The target is a bacterial restriction alleviation protein of the Lar family.

Target sequence: MDILESCPFCGSQHAKSSEVDIGGWMVECMDCHATGPMGRTEALSVTAWNRRHRQTPVHSQSVATAA

Starting antibody Fv, with its heavy chain (HC) and light chain (LC) each numbered sequentially: VH: QVQLVQSGAEVKKPGSSVKVSCKASGGDNKNYNFGWVRQAPGQGLEWVGSVFPRMDLTNYARKFQGRVTITADKSSNIAYMELTSLRFEDTAVYYCARIYNVVIIIRKSSQMTYEDVWGQGTTVTVSS VL: QSALTQPPSASGSPGQSVTISCTGTYNDEGLGMPVSWYQQHAGKVPKLMIFELNKRPSGVPDRFSGSKSGNTASLTVSGLQAEDEADYYCSSRDYSNHAQVFGGGTKLTVL

Computed backbone of the complex, before any changes:
């Protein structure tokens, strides 16, 4: 099981994945209530939550690739 | 911990309706999903339907579509299952249950917790 | 729509291992849907023994284990004890029909 990353909207470390429909799992931030994309399994919902957009810092783009 | 207490046994005539309640109490009752499962005498477990109060979603087994309504009242933590146009083959013990896992993840650590809780069952007898 | 097929009965002597099969598990996008196993003693409510194919809830002995091979999930009860005599049901999701399904059940007898 992948580690659930912090909330991309508020930075909270308090999130959970739960089934919200038959075969529909979703992560919710318990502080700001942002939700991630639905996954067909718990693991897929965690992956979808962690697969957020990340901007590469400007300095990293000109010198090195940031992770 | 969480307990599910169901309404009492019912004796109904064919063509009538029954509404079974299931009250959750104890523990943390928020965000509970409720499943309804029945078991006819000497038979196996059969899923009737489930309600997902967080998103106001409800799913029914195809054989019950059109005859069953499952609802949940978040303020009272009570779920209901109503089955209409009762037939003799609807005679069964009807269980409410929390059959799904809730994963609680705090501070980059995760602990998968399953709150497998079943009500005591409600016997519904359809008889002339 | 998927159906879950279990043998109607299984048996073993104390201390032996018994495996109960559950065939017809739905697989979506090449990923298996979670399979759960429930134990039901006569006159009692069901109890979850295995979830997500091979995981045990707290309080379930490690002699209960789950596995999958192809389209068949299996519950293995090792070190069989008298109290393991019960009905066992597999369950999974039928994603295409937005439904939960149960297998027909297996009566496990301890000889």
């Amino acid at each position: 099981m992948d580690i659930l990353e912090s909330c991309p909207f508020c930075g909270s470390q308090h999130a959970k994945s739960s089934e919200v429909d038959i075969g529909g799992w979703m992560v919710e931030c318990m502080d700001c209530h942002a939700t991630g994309p639905m996954g067909r399994t718990e693991a897929l919902s965690v992956t979808a939550w962690n697969r957020r957009h990340r901007q590469t810092p400007v300095h990293s783009q000109s010198v090195a690739t940031a992770a | 911990q969480v307990q599910l207490v169901q309404s009492g046994a019912e004796v109904k005539k064919p063509g009538s309706s029954v509404k079974v309640s299931c009250k959750a109490s104890g523990g943390d009752n928020k965000n509970y999903n409720f499943g309804w499962v029945r078991q006819a005498p000497g038979q196996g477990l059969e899923w009737v339907g489930s309600v997902f109060p967080r998103m106001d979603l409800t799913n029914y087994a195809r054989k019950f579509q059109g005859r069953v309504t499952i609802t949940a009242d978040k303020s009272s933590n009570i779920a209901y299952m109503e089955l209409t146009s009762l037939r003799f083959e609807d005679t069964a013990v009807y269980y409410c249950a929390r059959i799904y896992n809730v994963v609680i993840i705090i501070r980059k650590s995760s602990q998968m917790t399953y709150e497998d809780v079943w009500g005591q069952g409600t016997t519904v007898t359809v008889s002339s | 729509q998927s159906a879950l097929t279990q043998p109607p009965s299984a048996s073993g002597s104390p201390g032996q291992s018994v495996t109960i099969s559950c065939t017809g598990t739905y697989n979506d996008e090449g990923l298996g849907m979670p399979v759960s196993w429930y134990q039901q003693h006569a006159g009692k409510v069901p109890k979850l023994m295995i979830f997500e194919l091979n995981k045990r809830p707290s309080g379930v002995p490690d002699r209960f284990s789950g596995s999958k091979s192809g389209n068949t999930a299996s519950l293995t009860v090792s070190g069989l004890q008298a109290e393991d005599e019960a009905d066992y049901y597999c369950s999974s999701r039928d994603y295409s029909n937005h439904a939960q399904v149960f297998g027909g059940g297996t009566k496990l007898t301890v000889l």

All structures and changes in binding described here are computed predictions, not measurements.

What does HC F52Y do to the starting design?

It is predicted to leave binding about the same. In CDR-H2, phenylalanine rests against target V20, D21 and I22, whereas tyrosine keeps only V20. Nearby packing rearranges, with target I22 losing HC W47 and gaining LC Y95. The starting sequence remains the working design.

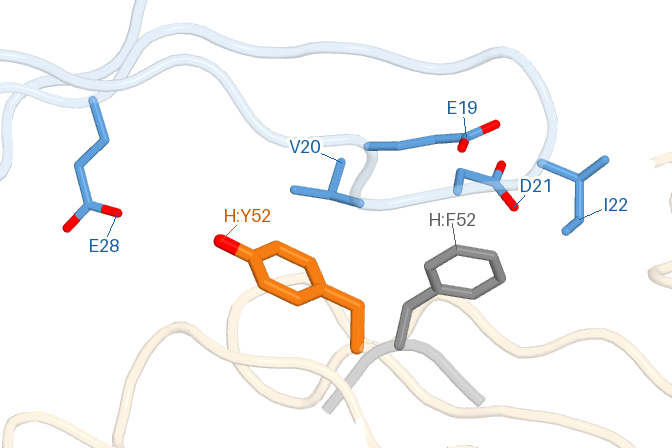
HC F52Y beside target V20, D21 and I22, with the old side chain gray, the new one orange and target residues blue. Each close-up shows one of several predicted models, with close polar atoms joined by dashes; the discussion ignores those that don't recur across predictions.

What about HC F52R together with LC M33E?

The pair is predicted to impair binding and is dropped. The antibody can no longer be placed reliably, so its new contacts are unknown. LC M33 has no steady partner to lose, which makes the missing aromatic ring at HC 52 a plausible but unproven cause.

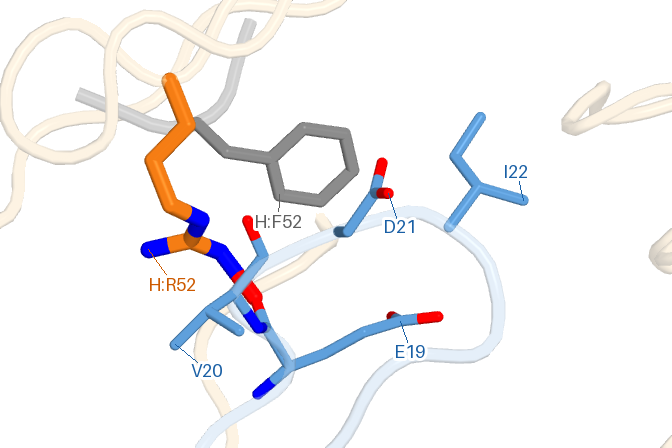
HC F52R near target E19, V20, D21 and I22.

How do HC S110A and LC R93F fare?

They are predicted to destabilize the complex, and neither is kept. HC S110 only grazes target M1, but LC R93 forms a salt bridge with target E19 and lies against I22. Phenylalanine cannot supply that charge, which may explain the loss, although the new arrangement is uncertain.

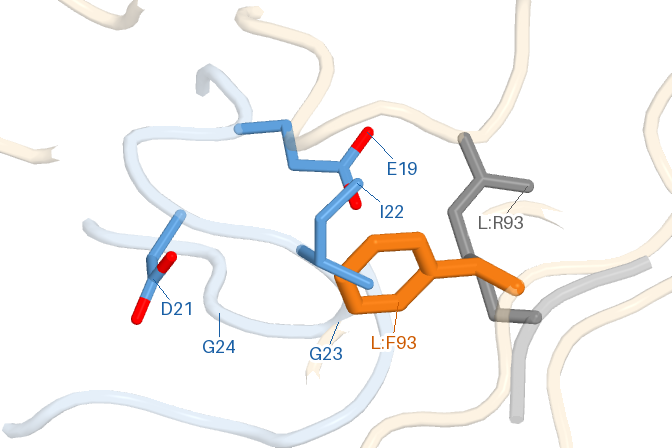
LC R93F, laid onto the earlier design's pose, near target E19, D21 and I22.

What happens with HC N59F, HC Y100V, LC P34L and LC R93P at once?

This design is predicted to impair binding severely and is discarded. It removes the HC N59 amide that hydrogen-bonds to target D21, the HC Y100 ring against target E19 and I22, and the LC R93 charge. LC P34 has no lasting contact. With no dependable model of the new complex, the damage cannot be assigned to one replacement.

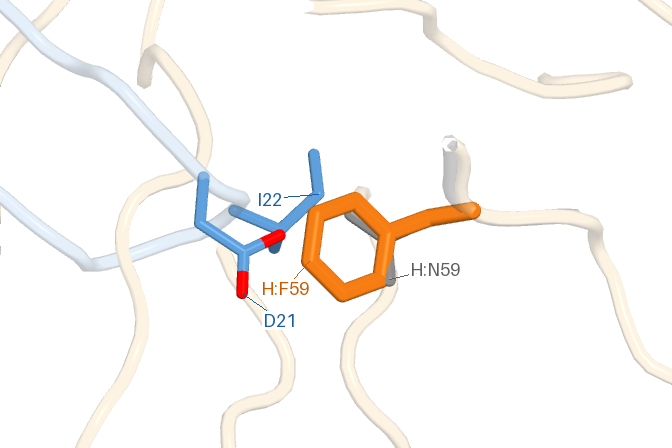
HC N59F, laid onto the earlier design's pose, beside target D21 and I22.

What does HC S110R do alone?

It is predicted to improve binding and enters the working design. Where serine in CDR-H3 hardly reaches target M1, the longer, positive arginine forms a salt bridge with E42 on a target helix. HC K108 also gains packing against target I3. The new charge pair is the likeliest source of the gain.

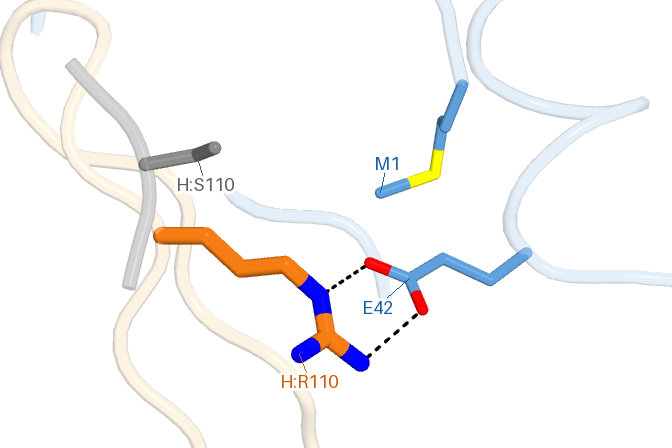
HC S110R with target M1 and E42.

How does the combination of HC V102T, HC K108N, LC G30E and LC L31Y behave?

It is predicted to stabilize the complex, and all four are carried forward. HC T102, shaped much like valine, still sits against target K16 and S18. HC N108 keeps the contact with target I3 and adds a hydrogen bond to the L4 backbone. In CDR-L1, leucine 31 merely brushes target R40 and T41, while the larger tyrosine settles against T41 and L44. LC 30 has no steady contact before or after. Either added interaction could contribute.

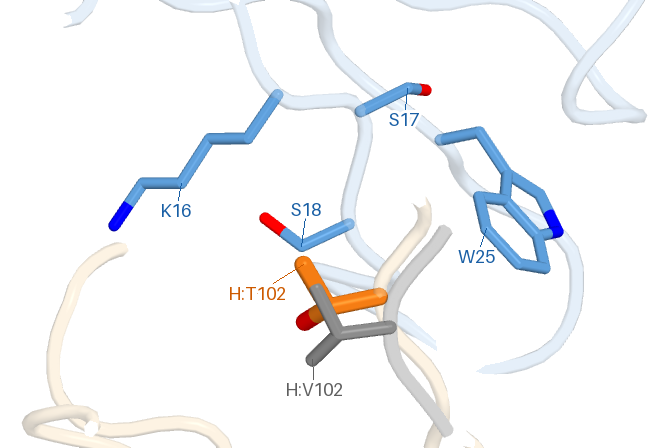
HC V102T beside target K16, S17, S18 and W25.

What follows from HC N101H with LC A99R?

Together they are predicted to impair binding greatly, so the working design stands. Histidine preserves the backbone pairing with target E19 and the packing against target W25, but loses another hydrogen bond to E19. HC N33 and HC N108 also lose their bonds to the target backbone. LC 99 only skims target I22 either way, and this design cannot separate the two effects.

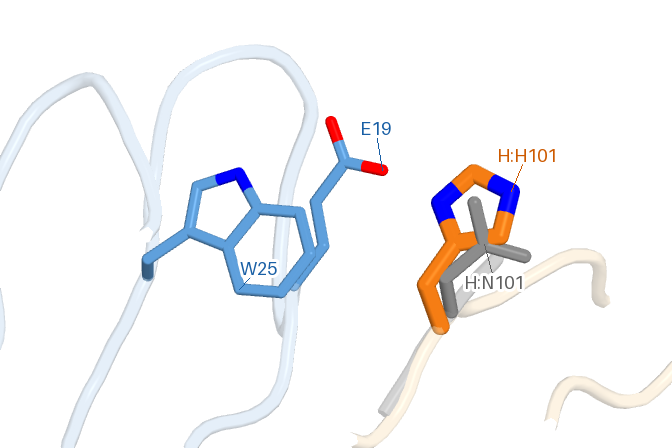
HC N101H with target E19 and W25.

And if HC N101H is paired with HC I105L?

That pairing is predicted to destabilize the complex and is set aside. Here histidine keeps its backbone hydrogen bonds to target E19 but leaves W25. Leucine, like isoleucine, touches target L4 and pairs with the A15 backbone, while HC N108 loses its bond to L4. Either replacement could be responsible.

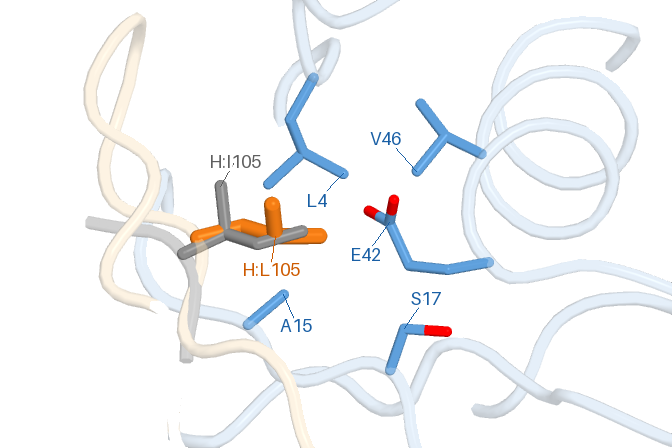
HC I105L among target L4, A15, S17, E42 and V46.

What is the effect of HC N33R plus HC N101H?

This design is predicted to improve binding and becomes the working design. In CDR-H1, asparagine's hydrogen bond to the target E19 backbone gives way to an arginine salt bridge with its side chain. HC H101 retains the backbone pairing and the target W25 contact, and both hydrogen-bonds to E19 and rests against it. Fuller engagement of this acid may outweigh the contacts HC N108 loses with target I3 and L4. The histidine's value seems to depend on its company.

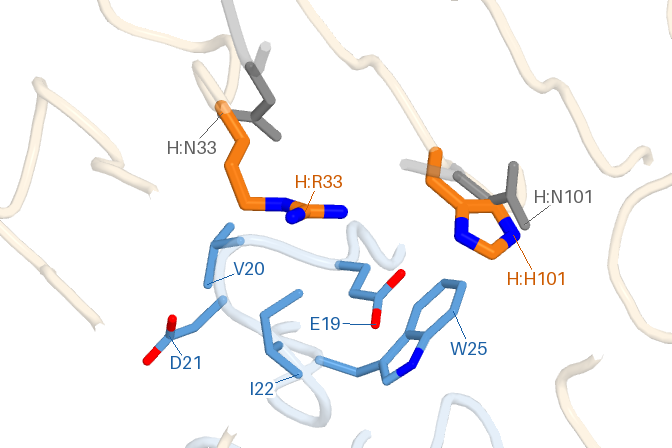
HC N101H and HC N33R around target E19, V20 and W25.

What does HC I105L do by itself?

It is predicted to destabilize the complex sharply, so isoleucine stays. The contacts with target L4 and A15 survive, but elsewhere HC R107 loses a hydrogen bond to target Q13, LC D28 its salt bridge to target R40, and LC Y31 its packing against target L44. Moving the side chain's branch may disturb the wider fit in this background, though the local contacts do not show how.

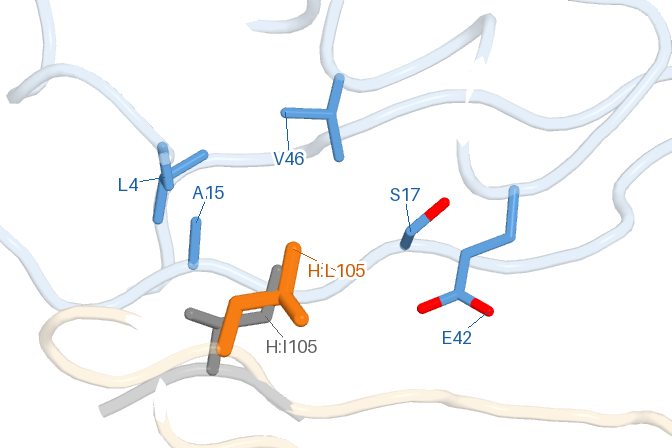
HC I105L near target L4, A15 and V46.

And LC A99R by itself?

This replacement is predicted to impair binding heavily and is rejected. The CDR-L3 alanine scarcely meets target I22, and with arginine no trustworthy binding arrangement emerges. A bulky, charged residue seems poorly accommodated here in this design, for reasons the contacts leave open.

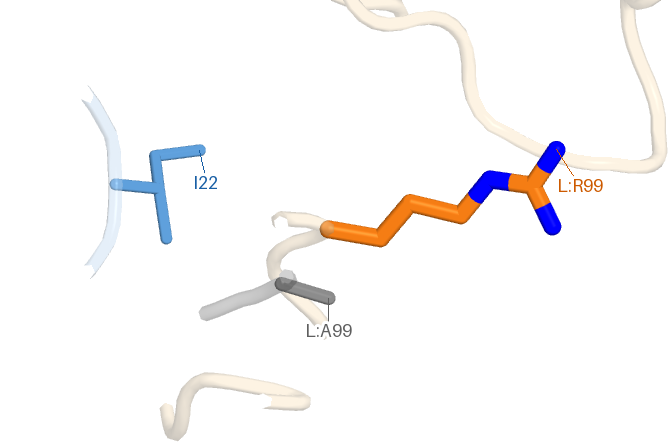
LC A99R beside target I22.

What comes of HC Y100D with LC H98R?

The two are predicted to stabilize the complex and join the working design. LC 98 goes from a glancing contact with target I22 to a salt bridge with target D21. HC Y100 by now only brushes target K16, and aspartate has no steady partner. HC R110 gains a hydrogen bond to the target D2 backbone, while HC T102 loses packing with target S18 and LC D28 its bridge to target R40. Pairing another target acid plausibly drives the gain, but neither replacement is tested alone.

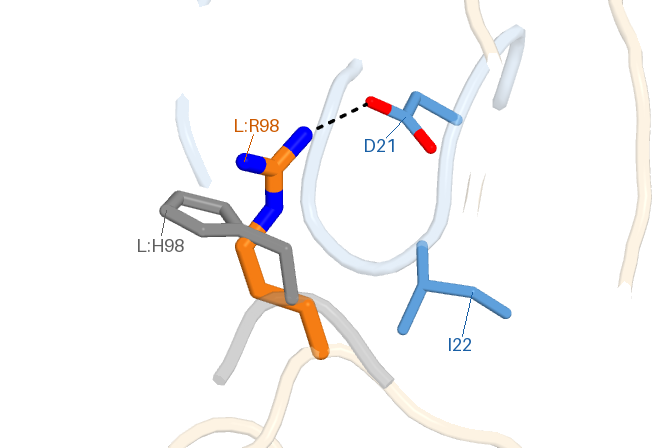
LC H98R with target D21 and I22.

How do HC M55L and LC A99R act together?

Predicted binding hardly moves, and neither is adopted. Leucine takes over methionine's hydrophobic contact with target M26, and LC 99 stays at the fringe of target I22. The earlier penalty for LC A99R is absent, but the contacts do not reveal whether the changed background or the leucine accounts for that.

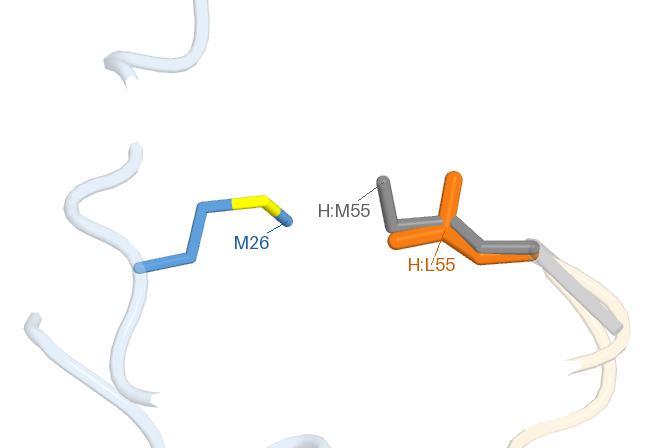
HC M55L beside target M26.

What about HC I106T with LC Q100E?

The complex is predicted to be about as stable as before, so the working design is unchanged. Threonine lies against target H14 as isoleucine does, and LC 100 remains barely within reach of target I22. HC I104 gains a contact with target M30, perhaps offsetting the backbone bond that HC R107 loses with target Q13.

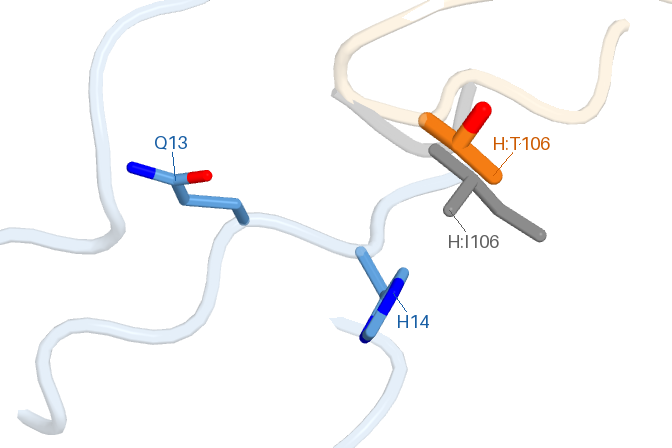
HC I106T near target Q13 and H14.

What if HC I105L accompanies HC I106T?

Binding is predicted to stay level, and the pair is not taken up. Both positions keep their target partners, L4 and A15 for HC 105 and H14 for HC 106. HC I104 again reaches target M30, while HC R107 and HC R110 lose bonds to the backbones of target Q13 and D2. The cost of leucine thus appears to depend on the surrounding sequence.

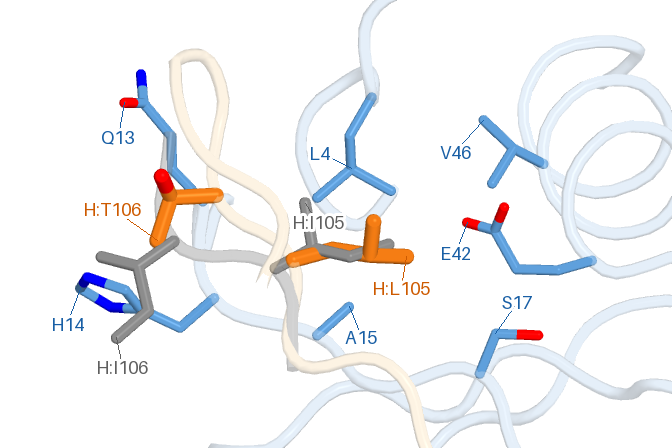
HC I105L and HC I106T with target L4, Q13, H14 and A15.

How does the design respond to HC N108I and LC Y31T?

They are predicted to destabilize the complex greatly and are left out. HC 108 trades a faint contact with target I3 for one with Q13, and LC 31 still meets target T41. Farther away, HC H101 loses its hydrogen bonds and packing with target E19, although HC R33 gains a salt bridge and a hydrogen bond there. This suggests that HC R33 cannot substitute for the hold of HC H101.

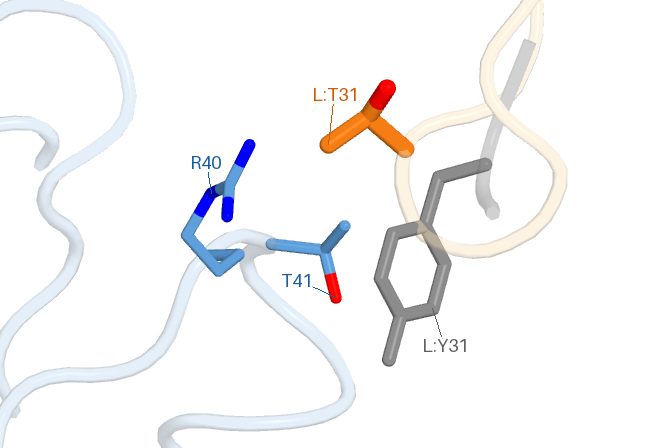
LC Y31T near target R40 and T41, with the old binder laid onto the new pose.

What do HC R110E and LC R98S do?

They are predicted to impair binding profoundly, so both arginines stay. HC 110 loses target M1, D2 and E42, and LC 98 exchanges its bridge to target D21 for a slight touch on I22. The antibody shifts: HC N31 and HC Y32 meet target K16 and HC R33 bonds to the target E19 backbone, but HC H101 releases E19. Lost charge pairing, perhaps with repulsion between glutamates, is the likely explanation.

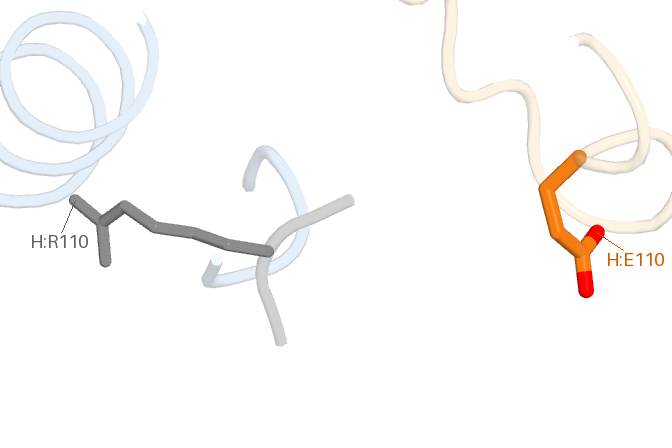
HC R110E, with the old binder laid onto the new pose and no target residue close enough to draw.

What does HC I106T do alone?

It is predicted to make little difference to binding and is not retained. Packing against target H14 persists, suggesting that either branched side chain suffices. HC R107 loses its backbone bond and packing with target Q13, while HC I104 gains target M30 and LC Y31 hydrogen-bonds to target R40.

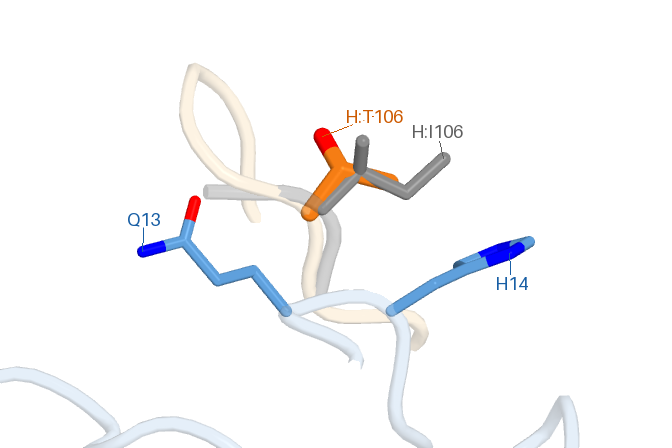
HC I106T beside target Q13 and H14.

The best design overall is predicted to bind far better than the start, with a confidently modelled interface. It carries HC N33R, Y100D, N101H, V102T, K108N and S110R, along with LC G30E, L31Y and H98R.

Its sequence: VH: QVQLVQSGAEVKKPGSSVKVSCKASGGDNKNYRFGWVRQAPGQGLEWVGSVFPRMDLTNYARKFQGRVTITADKSSNIAYMELTSLRFEDTAVYYCARIDHTVIIIRNSRQMTYEDVWGQGTTVTVSS VL: QSALTQPPSASGSPGQSVTISCTGTYNDEEYGMPVSWYQQHAGKVPKLMIFELNKRPSGVPDRFSGSKSGNTASLTVSGLQAEDEADYYCSSRDYSNRAQVFGGGTKLTVL

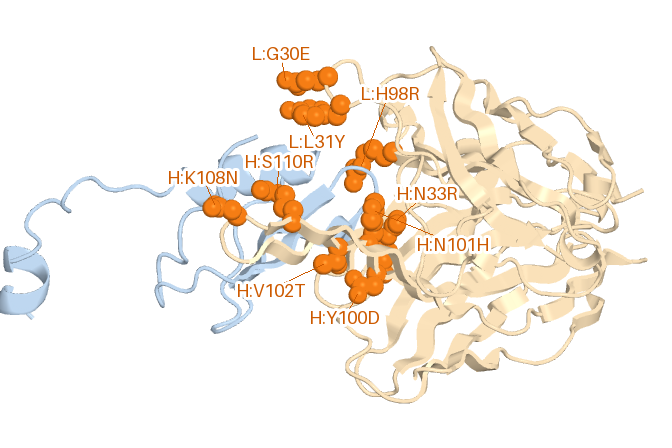
The whole final complex, with the target pale blue, the binder pale orange and side chains that differ from the start as orange spheres.

What, then, does this target want from a binder?

The predictions favor arginines placed to meet its acids: HC R110 with target E42, LC R98 with D21, LC R93 with E19 and HC R54 with E28. They also favor a CDR-H3 whose backbone pairs along the target strand, joining HC H101, V103, I105 and R107 to target E19, S17, A15 and Q13. Histidine at HC 101 brings a predicted gain only alongside HC R33, whose own salt bridge does not persist in the final model.

Around this core, the models favor aromatic or hydrophobic side chains, with HC W47 on target I22, HC F52 on V20, HC M55 on M26 and LC Y31 on T41, plus the amide of HC N59 at target D21. Tyrosine at HC 52, leucine at HC 55 and threonine at HC 106 appear tolerated without benefit.

The predictions argue against removing the paired arginines or loosening HC H101 from target E19. Positive charge is not welcome everywhere, as the design with HC F52R suggests. LC A99R and even the conservative HC I105L are best avoided, since each is predicted to impair binding greatly alone and is at best neutral in combination.